A binder for this site on a bacterial HTH cro/C1-type domain-containing protein faced a largely polar surface, formed by loops and neighbouring helices. Polar groups give up contact with water when buried, and that cost must be repaid by well-placed partners. Everything said here about structures and binding was inferred from computed models, not measured.

Target sequence: MTVAHKPRLTEELLNRLLATDKIDAYLNEEHIVDHDLTDYLRALLDTHDLKRAAVARESGLNATVVYDIFSGKSRPGRDHAIMLSIGLNCDLRETQRLLRLAGVSELWCKQRRDAIIIWCIEHGFDLAATDDELQRLGERPLLQSK

Starting minibinder, 76 residues: MGERERRRRRRRRRRRRRAKLVQRFLRAAAEFGLDVEEVRRILEGMSDEEVLSLPPSSSSEEPLRRWVEEQLAAMQ

A model of the two together, with the target as the first chain:
Amino acid sequence: MTVAHKPRLTEELLNRLLATDKIDAYLNEEHIVDHDLTDYLRALLDTHDLKRAAVARESGLNATVVYDIFSGKSRPGRDHAIMLSIGLNCDLRETQRLLRLAGVSELWCKQRRDAIIIWCIEHGFDLAATDDELQRLGERPLLQSK
Amino acid sequence: MGERERRRRRRRRRRRRRAKLVQRFLRAAAEFGLDVEEVRRILEGMSDEEVLSLPPSSSSEEPLRRWVEEQLAAMQ
């Protein structure tokens, strides 16, 4: 039985692409297909054993906004997508895929604000703790974005 | 807010953070085909500081597998 892997980071995926002798092998091995944001969000709820109400509380987003995003009625902006990933208890791999499926730029470790967010995500910080670190280091917090 | 309440808040946040990291590491172990029950036993025996210093769950398979092997060897 084949178990689905966590998403690869963009750098890892690029390295595999650059190393392949045949493009077909890469496309088949990495399951390169279009995915719907709402399908991925639902999969995250299932694999992480979460309810949408808990996600809303932990993400700092209004429950209606969260439900609209999950139903496909609206798409999150970048900071809202990051907050959503925190509420979903995503690690970096899952966060980057969520951001890409939301149609926004993924976190980039060479950008100061993004590096802080990456570090906080990987160290299990909740939204409040992440915003504390952003503010302490002089960066715009997530919760106050519009 | 008194000092006692601030200490309780910090302890609750630390416990929740620990639980997140444990859950993530167990999911990574499952994805890589490691023995999830053995990994769970290792993690249950760790201090909060040790759990907060785990290899990131977004690491590739080899560092995580190597870390597990090192922990099992140390439990001899």

The binder met the target through its arginine-rich first helix and a later loop. Each mutant was compared with the parent sequence, meaning the best design up to that point.

The first mutant, R24F/E31R, was far inferior by the score and could not be placed reliably on the target. In the binder's helix, Arg24 had hydrogen-bonded to target Asn89 and the backbone of Cys90 and Ile121, while Glu31 lay against target His5 and Lys6. Phenylalanine cannot donate such bonds, and an arginine near Lys6 might be repelled, so either swap could have been responsible.

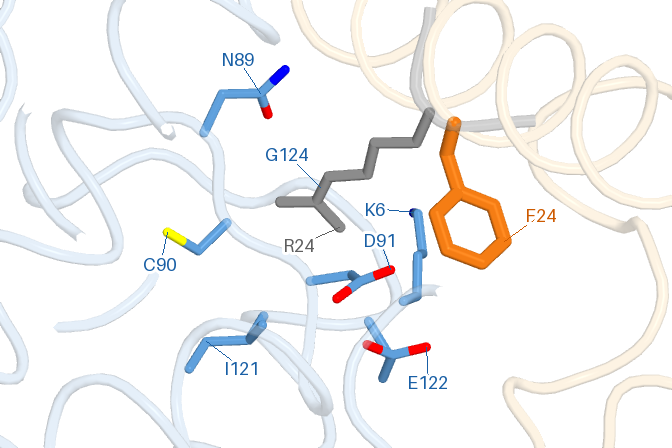
R24F overlaid on the parent's pose near target Asn89, Cys90 and Ile121, with the old side chain gray, the new one orange and target residues blue. Here and below, any dashes link polar atoms that lie close in one sampled model; only those that persist from model to model count as bonds in the text.

K20S/R24N was predicted to destabilize the complex severely, leaving no credible binding mode. Binder Lys20 had rested on target Asn89. Both replacements were polar but short, and probably could not span the distances covered by lysine and arginine.

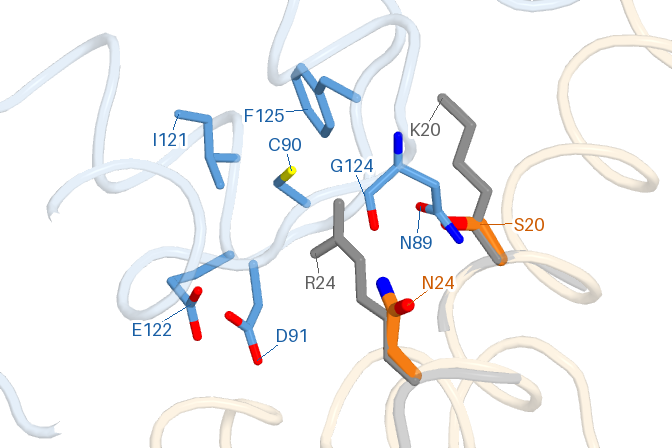
K20S/R24N overlaid on the parent's pose near target Asn89, Cys90 and Ile121.

The loop swap S58D also scored as far inferior, with no dependable pose. Binder Ser58 had hydrogen-bonded to target Glu122 and the backbone of Leu92 and Arg93. Aspartate would replace its hydroxyl with a negative charge beside Glu122, a plausible source of repulsion.

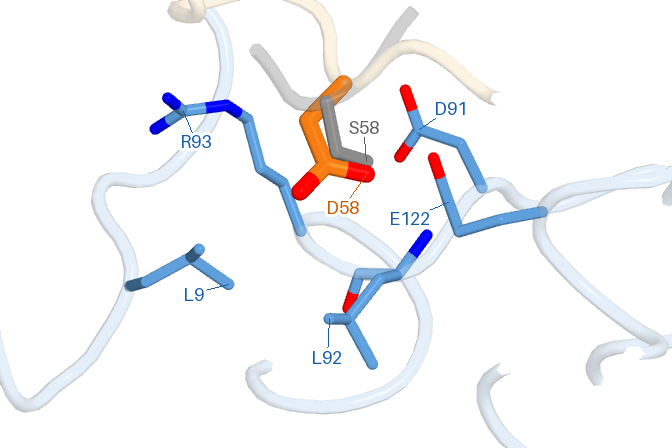
S58D overlaid on the parent's pose near target Leu92, Arg93 and Glu122.

K20R was predicted to stabilize the complex and became the parent sequence. Where lysine had merely leaned on target Asn89, arginine hydrogen-bonded to the backbone of Ile86, Gly124 and Phe125, lay against Asp126, and bonded to Asn89 through its own main chain. Its broad guanidinium group presumably served several carbonyl oxygens at once. Binder Arg13 also gained a salt bridge with target Asp132, although binder Arg17 lost some packing.

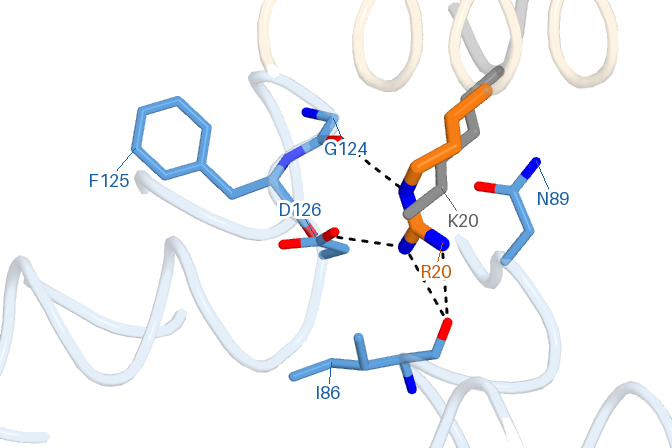
K20R with target Ile86, Asn89, Gly124, Phe125 and Asp126.

With R20H, the design became far inferior by the score. Histidine kept the contacts with target Asn89 but lost all three bonds to the target backbone, suggesting that its ring lacked the necessary reach and array of donors.

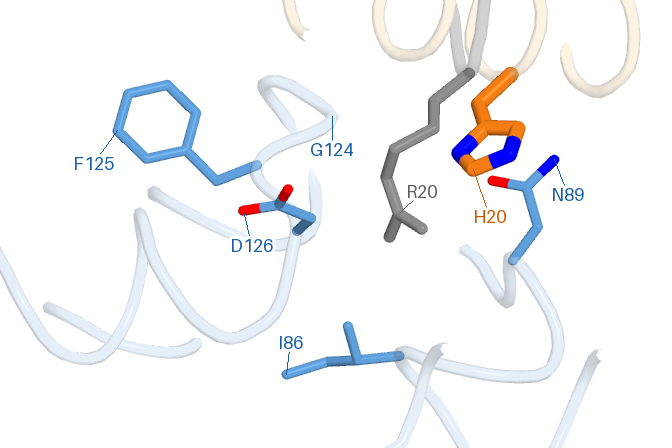
R20H with target Ile86, Asn89, Gly124 and Phe125.

R24I/R27V brought a large predicted destabilization, and its position on the target was uncertain. Binder Arg27, a turn along the helix from Arg24, had hydrogen-bonded to target His48 and the Asn89 backbone. Neither branched hydrocarbon could replace an arginine's bonds, though their separate costs were unresolved.

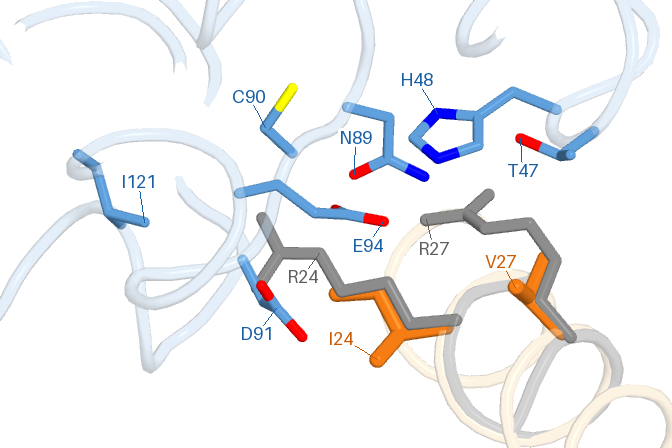
R24I/R27V overlaid on the parent's pose near target His48, Asn89 and Cys90.

R17Q/S59H proved superior by the score, and both swaps were carried forward. In the helix, glutamine preserved arginine's bond to the backbone of target His123 and its packing on Phe125, and added contact with Gly124. A neutral amide thus appeared sufficient there. In the loop, His59 grazed target Lys6, Asp91 and Glu122, where serine had lacked a steady partner, while binder Ser58 lost several hydrogen bonds. Neither swap could be credited individually.

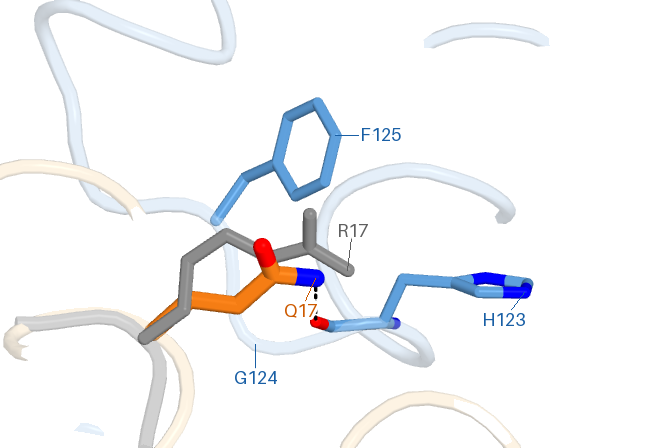
R17Q with target His123, Gly124 and Phe125.

Q23S left predicted stability essentially unchanged and was not retained. Both glutamine and serine only brushed target Asn89, so this helix position probably contributed little.

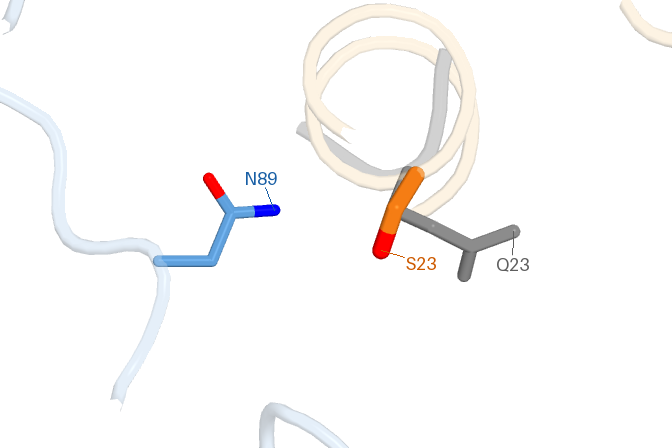
Q23S beside target Asn89.

P55V was predicted to destabilize the complex greatly, and no trustworthy pose emerged. Binder Pro55 had made no steady target contact, so lost contacts did not explain this. Its ring may have restrained the loop, positioning the neighbouring Pro56 against target Glu122.

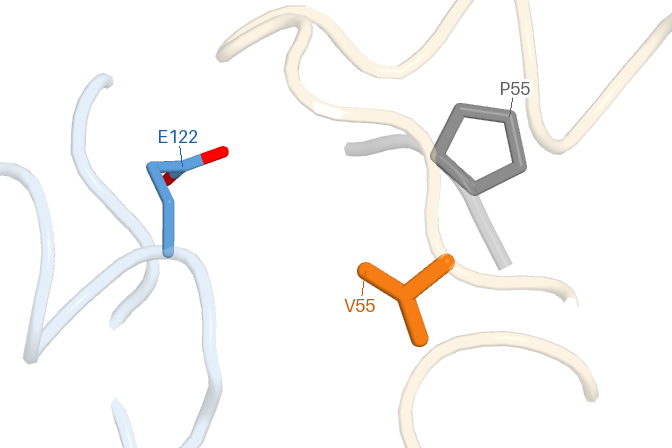
P55V overlaid on the parent's pose near target Glu122.

The mutant Q23S/S57A scored about level with the parent sequence, which was kept. Ser23 again skimmed target Asn89, and Ala57 lightly touched target Lys6, where the loop serine had had no lasting partner.

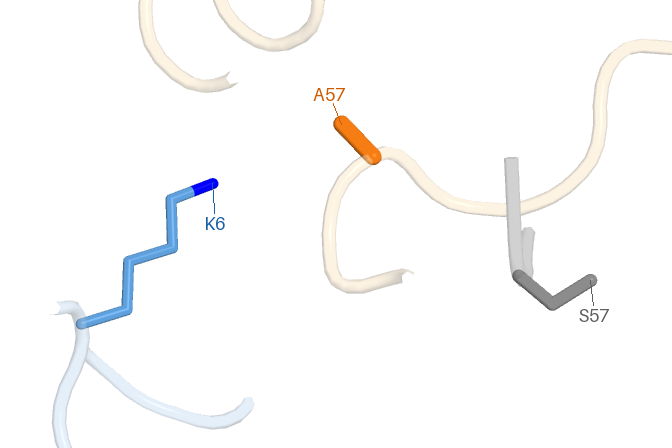
S57A near target Lys6, with the parent binder overlaid on the mutant's pose.

S57A alone was likewise neutral by the score and was set aside. Neither side chain engaged the target steadily, although binder Ser58 gained packing on target Asp91. The hydroxyl at 57 seemed dispensable in this parent.

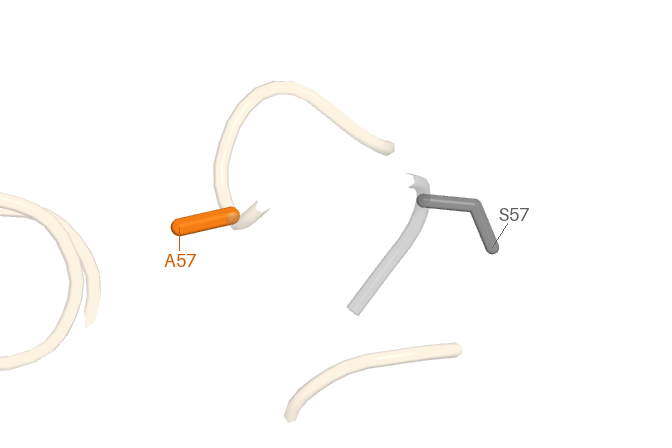
S57A with the parent binder overlaid on the mutant's pose and no target residue close enough to draw.

F32Y/P55V was far inferior by the score and yielded no convincing arrangement. Neither binder Phe32, in the helix, nor Pro55 had held a steady target contact. Because P55V alone had been similarly damaging, little could be learned about the tyrosine.

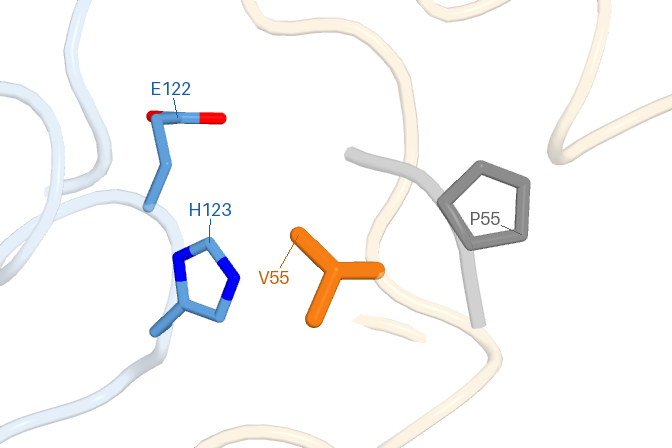
P55V near target Glu122 and His123.

For R27T/H59F, a marked destabilization was predicted, again without a reliable pose. Threonine was probably too short to reproduce Arg27's bonds to target His48 and Asn89, while phenylalanine put a nonpolar ring where His59 had grazed charged target residues. Either could have contributed.

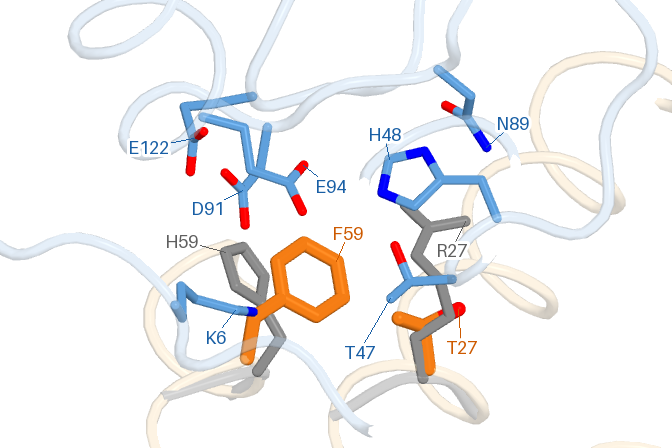
R27T/H59F overlaid on the parent's pose near target Lys6, His48, Asn89 and Glu122.

R20F/R27K scored as much inferior to the parent sequence. Phe20 still lay against target Asn89 and Asp126 but made none of arginine's hydrogen bonds. Lys27 stayed against target His48 and formed a salt bridge with Glu94, yet lost the bonds to His48 and Asn89. That bridge, and a new bond from binder Gln23 to the His48 backbone, apparently could not offset the combined losses.

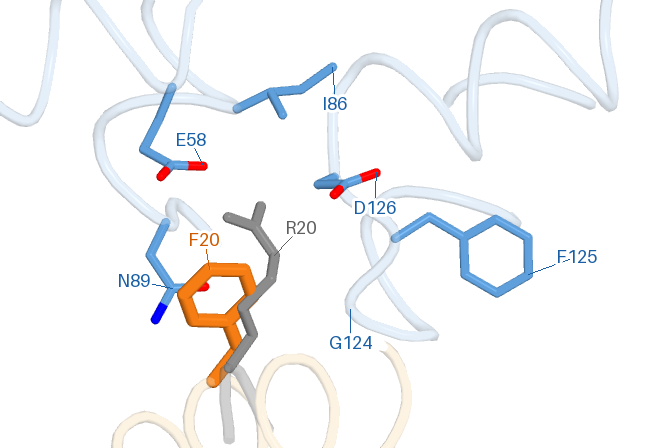
R20F with target Ile86, Asn89, Gly124 and Asp126.

R13K/R24W was predicted to destabilize the complex strongly and could not be positioned with confidence. Binder Arg13 had packed on target Ala129 and paired with Asp132, a charge interaction that lysine might preserve. Bulky tryptophan, with a single donor, seemed the likelier problem because it could hardly reproduce Arg24's network, but the swaps were not separated.

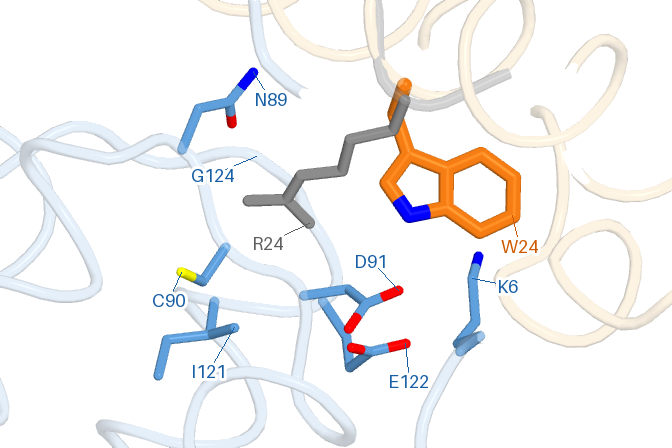
R24W overlaid on the parent's pose near target Asn89, Cys90 and Ile121.

Q23S/R24T was far inferior by the score, with its binding mode undefined. Since Q23S alone had been neutral, the result pointed to R24T. Threonine presumably could not reach across target Asn89, Cys90 and Ile121, consistent with the poor showing of every mutant lacking Arg24.

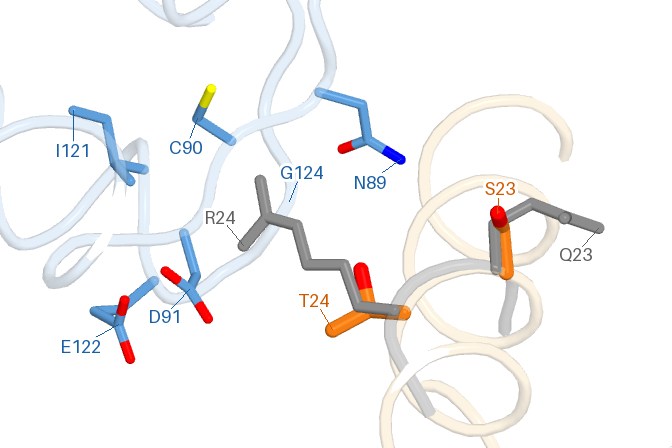
Q23S/R24T overlaid on the parent's pose near target Asn89, Cys90 and Ile121.

The best design overall was therefore R17Q/K20R/S59H, which was superior to the start by the score and had a confidently predicted interface.

Final sequence: MGERERRRRRRRRRRRQRARLVQRFLRAAAEFGLDVEEVRRILEGMSDEEVLSLPPSSHSEEPLRRWVEEQLAAMQ

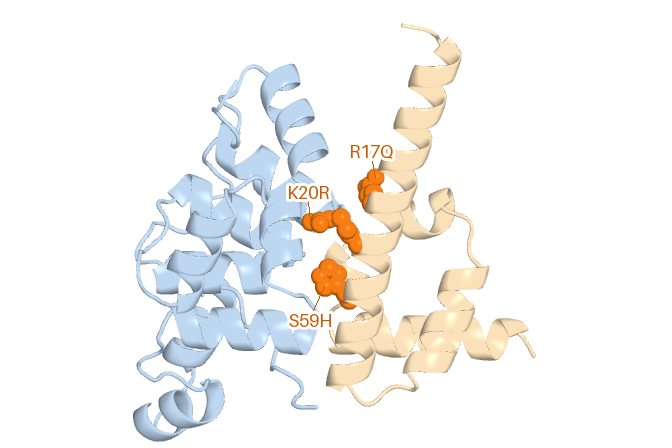
The final complex, with the target pale blue, the binder pale orange and side chains differing from the start as orange spheres.

The predictions favored a helix presenting long hydrogen-bond donors to the target's backbone around Asn89 and Gly124. Arginine was preferred at binder positions 20 and 24, and probably at 27, although that position was never changed alone. Glutamine sufficed at 17. Around this core, binder Arg13 paired with target Asp132 and Arg16 with target Glu58 and Asp126. Binder Leu21 covered target His123 and Gly124, Glu31 met target His5 and Lys6, and Pro56 rested on target Glu122, though these contacts were not tested individually.

Binder positions 23 and 57 tolerated smaller side chains, and histidine was accommodated at 59. The models argued against short or aromatic replacements for the central arginines, against aspartate at 58, and against exchanging Pro55 for valine. Above all, they favored side chains with the reach and geometry to make several hydrogen bonds at once, which positive charge alone did not appear to provide.